Biochemist: Which surface of the target, ribosomal protein L29 from a Planctomycetaceae bacterium, does this minibinder cover?

The target is MAATTVPETRTFMFSEEERVEMVRLLEQSLREIRGEIHKTHTPEYRNRVIGQESLLRGLLAKLQRVSE

The starting binder is DPENDRALIQFARRVLRLLARMWRFRVERAVEDEDVSEEELEEILREIEDDARRLIRLFASIFRRNGVENPAEAARRLARRARERLAEIRRLVN

Here is the predicted structure of the unmutated complex.
């Protein structure tokens, strides 16, 4: 069972199946956000969408890292 | 141990919040789109509800794996939060 580092200083245990499912959910959201940044109507909304993308990418990177 | 439980539950809530913002964005966009039918909106809502259920099951499993004291109750509380966010999102359609 691989340990996955999360945003806090603590380490939580995910099974491979749990990690894959979380990545799937996050990647689906990321694909939808990327499609919309180009079409955002106002600067405030665009900045919110970009901010959400940054947070999702950060989480995804941590979840895809293998810890030993 | 109680500190670790709180941290994991907060992580779960943070993930739910991020996804709920995306789900809301998806629905807002669809409501504004004249080419999206009422049937397509309902299908989008069903997909979101399915993803929410999968998220709850996912965290129920993670809570158990990490020794959360009452993982079923933690999952039920997370599910309640998810239902509240889904209700807000459904109101965008009405």
């Amino acid at each position: 069972m691989a340990a996955t580092t999360v945003p806090e200083t603590r380490t939580f245990m995910f099974s491979e199946e749990e990690r894959v499912e979380m990545v799937r959910l996050l990647e689906q959201s990321l694909r939808e956000i990327r499609g919309e940044i180009h079409k955002t109507h106002t600067p405030e909304y665009r900045n919110r969408v970009i901010g959400q993308e940054s947070l999702l990418r950060g989480l995804l990177a941590k979840l895809q890292r293998v810890s030993e | 141990d109680p500190e670790n439980d709180r941290a994991l539950i907060q992580f779960a809530r943070r993930v739910l919040r991020l996804l709920a913002r995306m789900w809301r964005f998806r629905v807002e966009r669809a409501v504004e789109d004249e080419d999206v039918s009422e049937e397509e909106l309902e299908e989008i809502l069903r997909e979101i509800e399915d993803d929410a259920r999968r998220l709850i099951r996912l965290f129920a499993s993670i809570f158990r794996r990490n020794g959360v004291e009452n993982p079923a109750e933690a999952a039920r509380r997370l599910a309640r939060r998810a239902r509240e966010r889904l209700a807000e999102i459904r109101r965008l359609v009405n």

Structural biologist: The binder's two helices lie across the target's helices and a strand carrying target Phe12, Met13 and Phe14. All structures here are modelled, and their effects on binding are computed rather than measured.

Biochemist: Edits are always to the binder, so residues we name as contacts are the target's. Take N4H, F11R and R29E. Asn4 grazes Arg10 and Phe12, Phe11 meets Phe12, Met22 and Leu59, and Arg29 pairs with Glu36. Briefly, what happens to binding?

Structural biologist: The prediction is that it suffers. His4 rests on Phe12, but Arg11 keeps only Phe12, and Glu29 faces the like-charged Glu36. Lost hydrophobic packing and repulsion may both contribute.

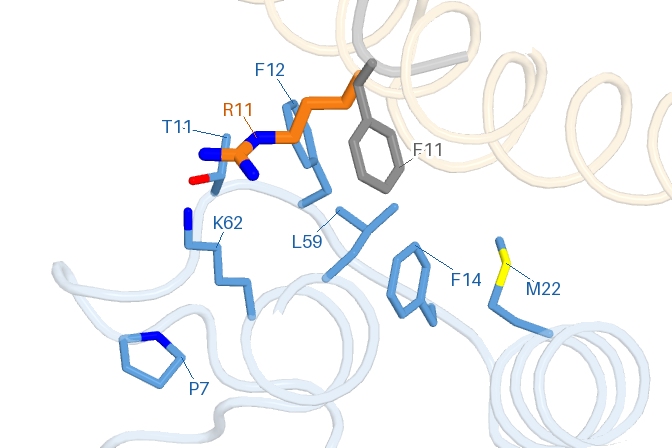
F11R near target Phe12, Met22 and Leu59, with the old side chain gray, the new one orange and target residues blue. These views use one predicted model apiece and draw its polar contacts as dashes; the description keeps to bonds found in a majority of the models.

Biochemist: Next, S61H, I62K and R65Y. Ser61 hydrogen-bonds to Glu18, Ile62 touches Phe14 and Glu18, and Arg65 lies along Met13 to Ser15, pairing with Glu18. Gain, loss or wash?

Structural biologist: A large predicted loss. The mutant cannot be placed reliably, so I can only suspect that the cluster around Glu18 is disrupted.

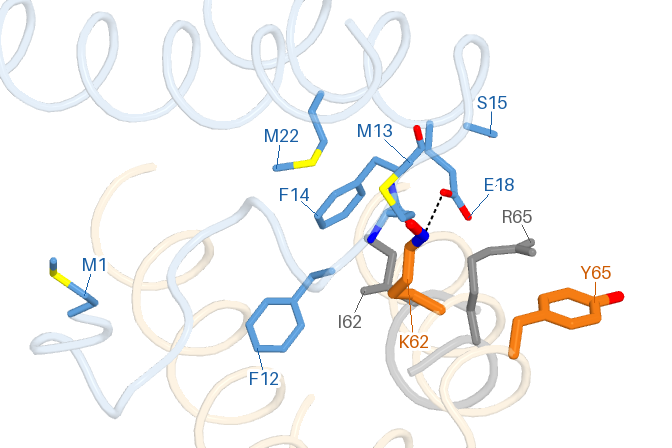
I62K and R65Y near target Phe14 and Glu18.

Biochemist: Suppose I order L19F with N66T. Leu19 touches Leu26, and Asn66 hydrogen-bonds to the Met13 backbone. Better or worse than the current lead?

Structural biologist: Much worse, by prediction. With no trustworthy model of the complex, contacts cannot explain why.

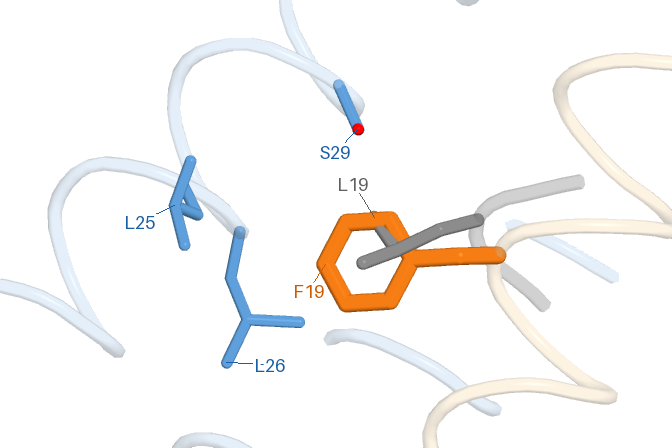
L19F near target Leu25, Leu26 and Ser29.

Biochemist: F25V, L55M and R65L replace Phe25 against Tyr45 and Val49, Leu55 against Leu25, and Arg65 against the strand and Glu18. I claim binding stays equal. True or false?

Structural biologist: False; predicted binding is far weaker. Val25 shifts to Glu36, and Met55 finds no stable partner. Leu65 still touches Met13 and Phe14 but cannot pair with Glu18, a plausible part of the cost.

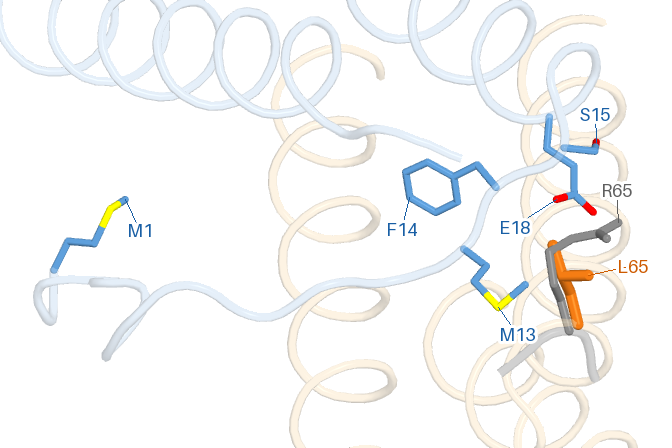
R65L near target Met13, Phe14 and Glu18.

Biochemist: What is your verdict on L19M, R21E and F25S? Leu19 meets Leu26, Arg21 meets Gln52, and Phe25 covers Tyr45 and Val49.

Structural biologist: Neutral; computed binding is about flat. Met19 spans Leu25, Leu26 and Ser29, Glu21 makes a backbone hydrogen bond with Gln52, and Ser25 touches Tyr45 and bonds to Gln52. These may offset the missing ring. The starting design remains the current lead.

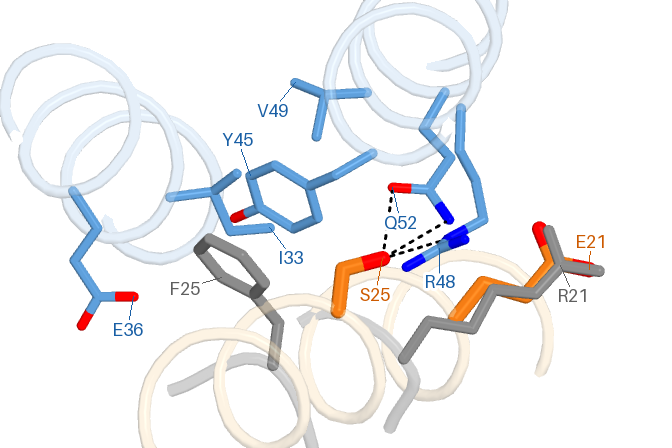
F25S and R21E near target Tyr45, Val49 and Gln52.

Biochemist: R29M and D51R change Arg29, which pairs with Glu36, and Asp51, which touches Leu25. The effect on binding?

Structural biologist: A predicted improvement, making this the current lead. Met29 only brushes Glu36, Thr40 and Tyr45, while Arg51 lies along Leu25 and Gln28 and forms a salt bridge with Glu32. A long, positive side chain probably suits a greasy patch with an acid beyond it, though the edits are not separated.

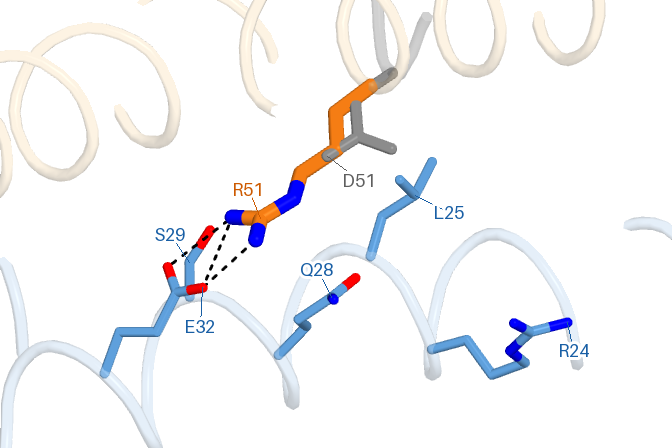
D51R near target Leu25, Gln28 and Glu32.

Biochemist: A quick check on M29R with L58F. Met29 has only those light contacts, and Leu58 sits against Glu18, Glu21 and Met22. Gain, loss or wash?

Structural biologist: A heavy loss in the prediction, although Arg29 regains Glu36. Phe58 touches Phe14, Glu18 and Met22, while binder Arg65 loses packing against Glu18. The ring may crowd that corner.

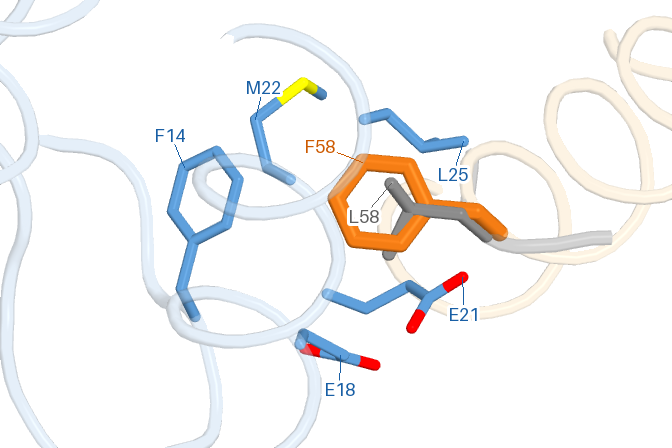
L58F near target Phe14, Glu18 and Met22.

Biochemist: Would R26Y, M29I and L58V be a better or worse order? Arg26 pairs with Glu32, Met29 skims the surface near Glu36, and Leu58 meets Glu18, Glu21 and Met22.

Structural biologist: Better, as modelled, and it becomes the current lead. Tyr26 lies across Glu32 and Glu36, Ile29 nestles against Glu36, Lys39, Thr40 and Tyr45, and Val58 keeps Glu18 and Glu21. Even charged side chains offer carbon stems to pack against, and that fuller coverage may explain the gain.

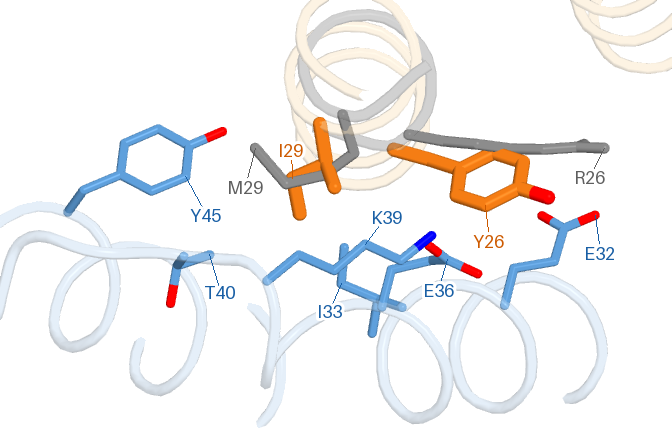
M29I and R26Y near target Glu32, Glu36, Lys39, Thr40 and Tyr45.

Biochemist: N4Y and I29M alter Asn4, just reaching Arg10 and Phe12, and Ile29, between Glu36 and Tyr45. Is it true that binding is unchanged?

Structural biologist: False; it is expected to drop. Tyr4 touches Phe12 and bonds to the Thr11 backbone, but Met29 retains only Glu36. Branched isoleucine seems to fill that spot better.

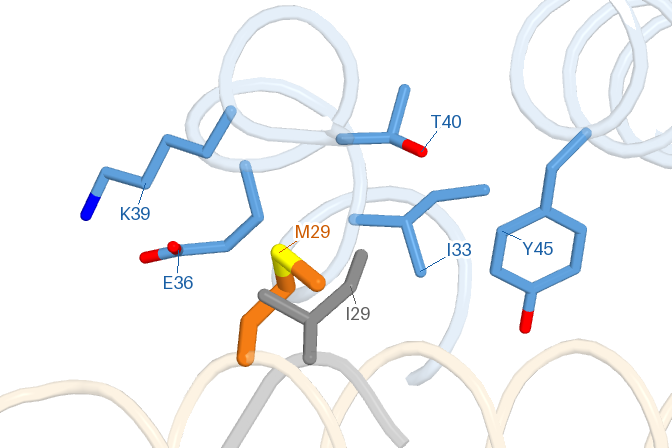
I29M near target Glu36, Lys39, Thr40 and Tyr45.

Biochemist: And the verdict on R54Q with I62K? Arg54 pairs with Glu21 near the like-charged Arg24, and Ile62 contacts Phe14, Glu18 and Met22.

Structural biologist: Strongly unfavourable, by prediction, with no dependable arrangement of the complex. Both mutants containing I62K fare badly, hinting that charge is unwelcome beside Phe14 and Met22.

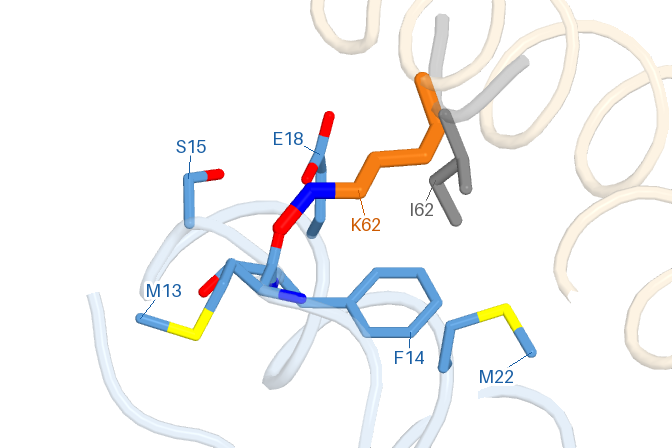
I62K near target Phe14, Glu18 and Met22.

Biochemist: Now L8M, R54Y and R65A. Leu8 touches Phe12, Arg54 pairs with Glu21, and Arg65 reaches Met1, the strand and Glu18. What do they do to binding?

Structural biologist: They impair it severely in the prediction, and the binder's position is uncertain. Alanine cannot supply arginine's reach or charge, a likely but unisolated cause.

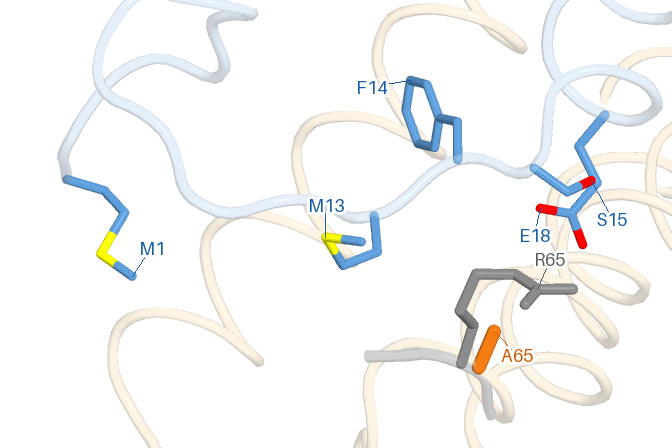
R65A near target Met13, Phe14 and Glu18.

Biochemist: R21G, R54I and N66E remove Arg21 from Gln52, Arg54 from Glu21, and Asn66 from the Met13 backbone. Gain, loss or wash?

Structural biologist: A predicted wash, so the current lead stays. Gly21 hardly reaches Gln52, Ile54 rests on Glu21 and Leu25, and Glu66 touches Phe12. The old interactions look replaceable, perhaps because new packing compensates.

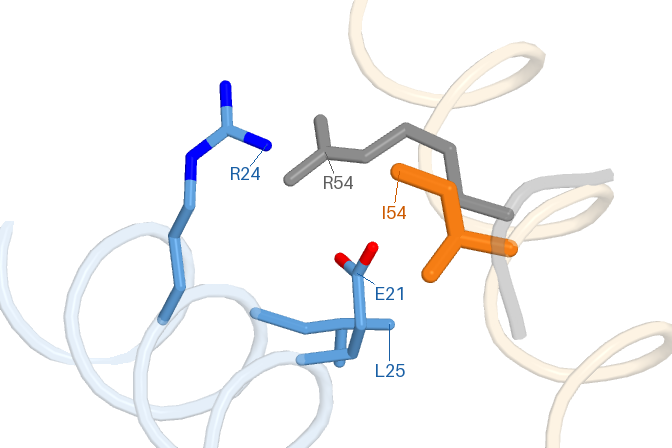
R54I near target Glu21, Arg24 and Leu25.

Biochemist: Should I expect better or worse from M22N with Y26H? Binder Met22 contacts Ile33, Gln52, Glu53 and Leu56, and Tyr26 covers Glu32 and Glu36.

Structural biologist: Worse; modelled binding falls. His26 keeps both glutamates and hydrogen-bonds to Glu36, but Asn22 retains only Leu56. A short polar residue probably underfills this partly hydrophobic site.

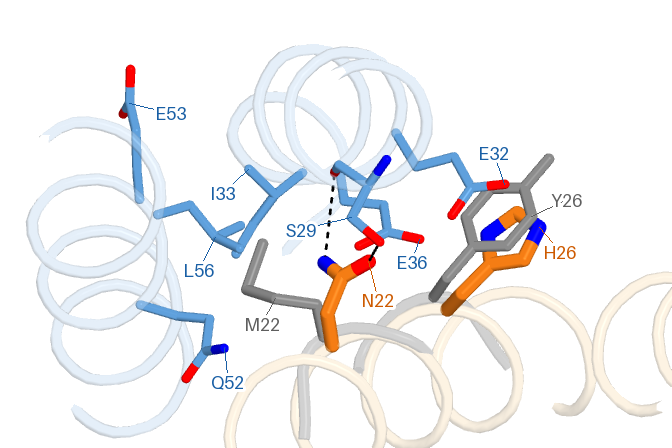
M22N and Y26H near target Ile33, Glu36 and Leu56.

Biochemist: Consider N4H, D33N and R51K. Asn4 grazes Arg10 and Phe12, loop residue Asp33 pairs with Lys39 near Glu36, and Arg51 meets Leu25, Gln28 and Glu32. I claim equal binding.

Structural biologist: False; the mutant is predicted to bind far worse. His4 touches Phe12 and bonds to the Thr11 backbone. Asn33 loses the salt bridge, Lys51 keeps its own but leaves Gln28, and binder Ile29 loses Lys39 and Thr40. That end of the interface may loosen.

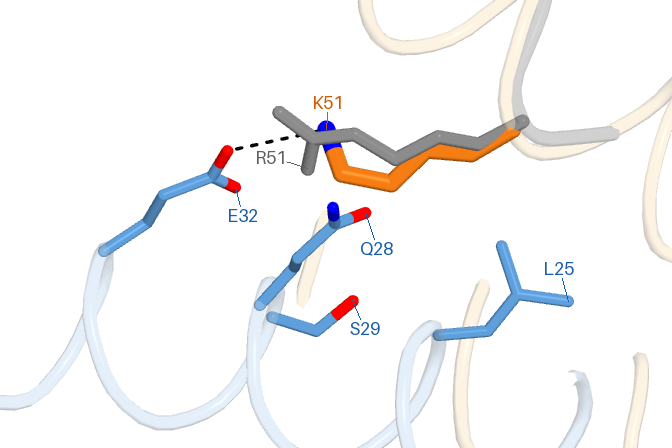
R51K near target Leu25, Gln28 and Glu32.

Biochemist: How do you judge R51K, V58Y and F59I? Arg51 spans Leu25 to Glu32, Val58 touches Glu18 and Glu21, and Phe59 rests on Met22.

Structural biologist: Very unfavourable, as computed. Lys51 again misses Gln28, and Ile59 has no lasting contact. Tyr58 adds a hydrogen bond to Glu17, but binder Arg65 loses packing on Glu18, as it does with Phe58, again suggesting crowding.

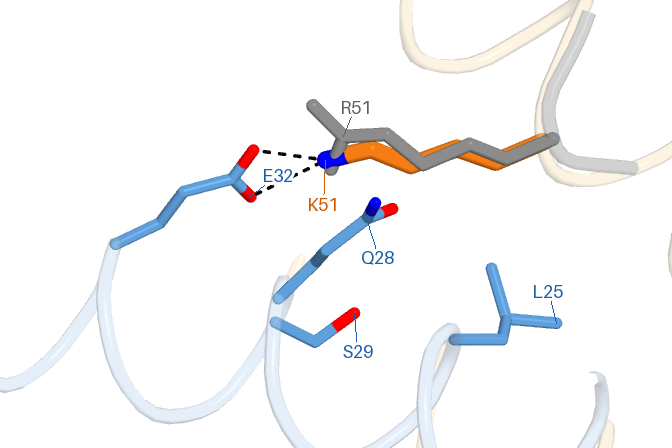
R51K near target Leu25, Gln28, Ser29 and Glu32.

Biochemist: Then N4Y, F25Y and E28I. Asn4 skims Arg10 and Phe12, Phe25 contacts Tyr45, Arg48, Val49 and Gln52, and Glu28 hydrogen-bonds to Tyr45. What becomes of binding?

Structural biologist: It is predicted to fall sharply. Tyr4 engages Thr11 and Phe12, but Tyr25 keeps only Arg48 and Val49, Ile28 touches Tyr45 without bonding, and binder Ile29 loses Lys39 and Thr40. Poorer seating around Tyr45 may be responsible.

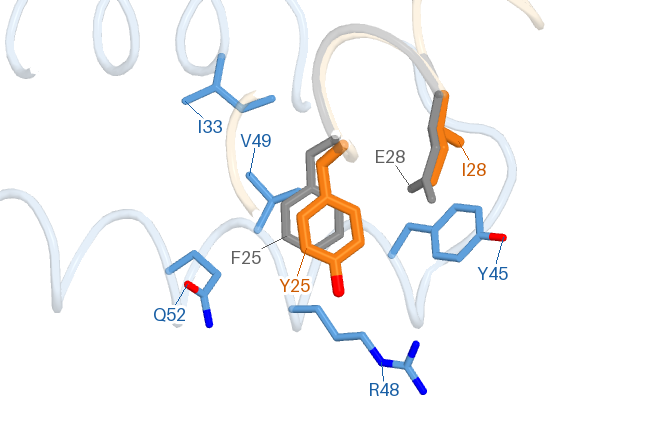
F25Y and E28I near target Tyr45, Arg48 and Val49.

Biochemist: Which design is best overall?

Structural biologist: The one carrying R26Y, R29I, D51R and L58V. It has a confidently modelled interface and is predicted to bind far better than the start.

Its sequence is DPENDRALIQFARRVLRLLARMWRFYVEIAVEDEDVSEEELEEILREIEDRARRLIRVFASIFRRNGVENPAEAARRLARRARERLAEIRRLVN

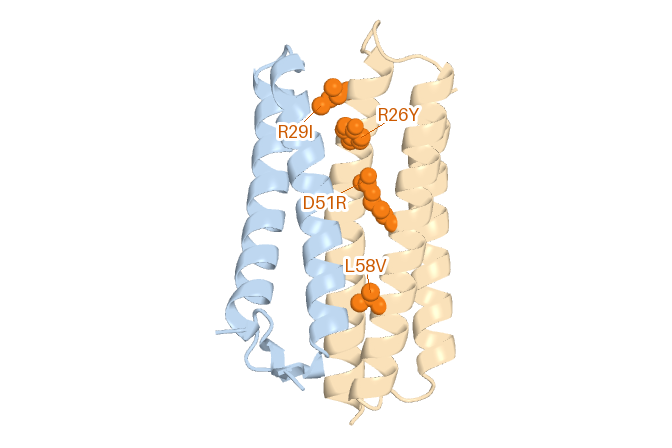
The whole final complex, with the target pale blue, the binder pale orange and side chains that differ from the start as orange spheres.

Biochemist: So what does this target want?

Structural biologist: The predictions favor hydrophobic packing bordered by matched charges, though grouped edits make individual assignments tentative. On the binder's first helix, that means Phe11 near target Phe14 and Leu59, Met22 against target Ile33 and Leu56, Tyr26 over the glutamates, and Ile29 by target Thr40 and Tyr45. On the second, it means a compact residue at 58, hydrophobic Phe59 and Ile62 against target Met22, and arginines at 51 and 65 reaching target Glu32 and Glu18. Binder positions 21, 25, 54 and 66 tolerate some substitutions. The predictions argue against rings at 58, charge at 11 or 62, a short polar residue at 22, an acid at 29, and giving up either of those arginines.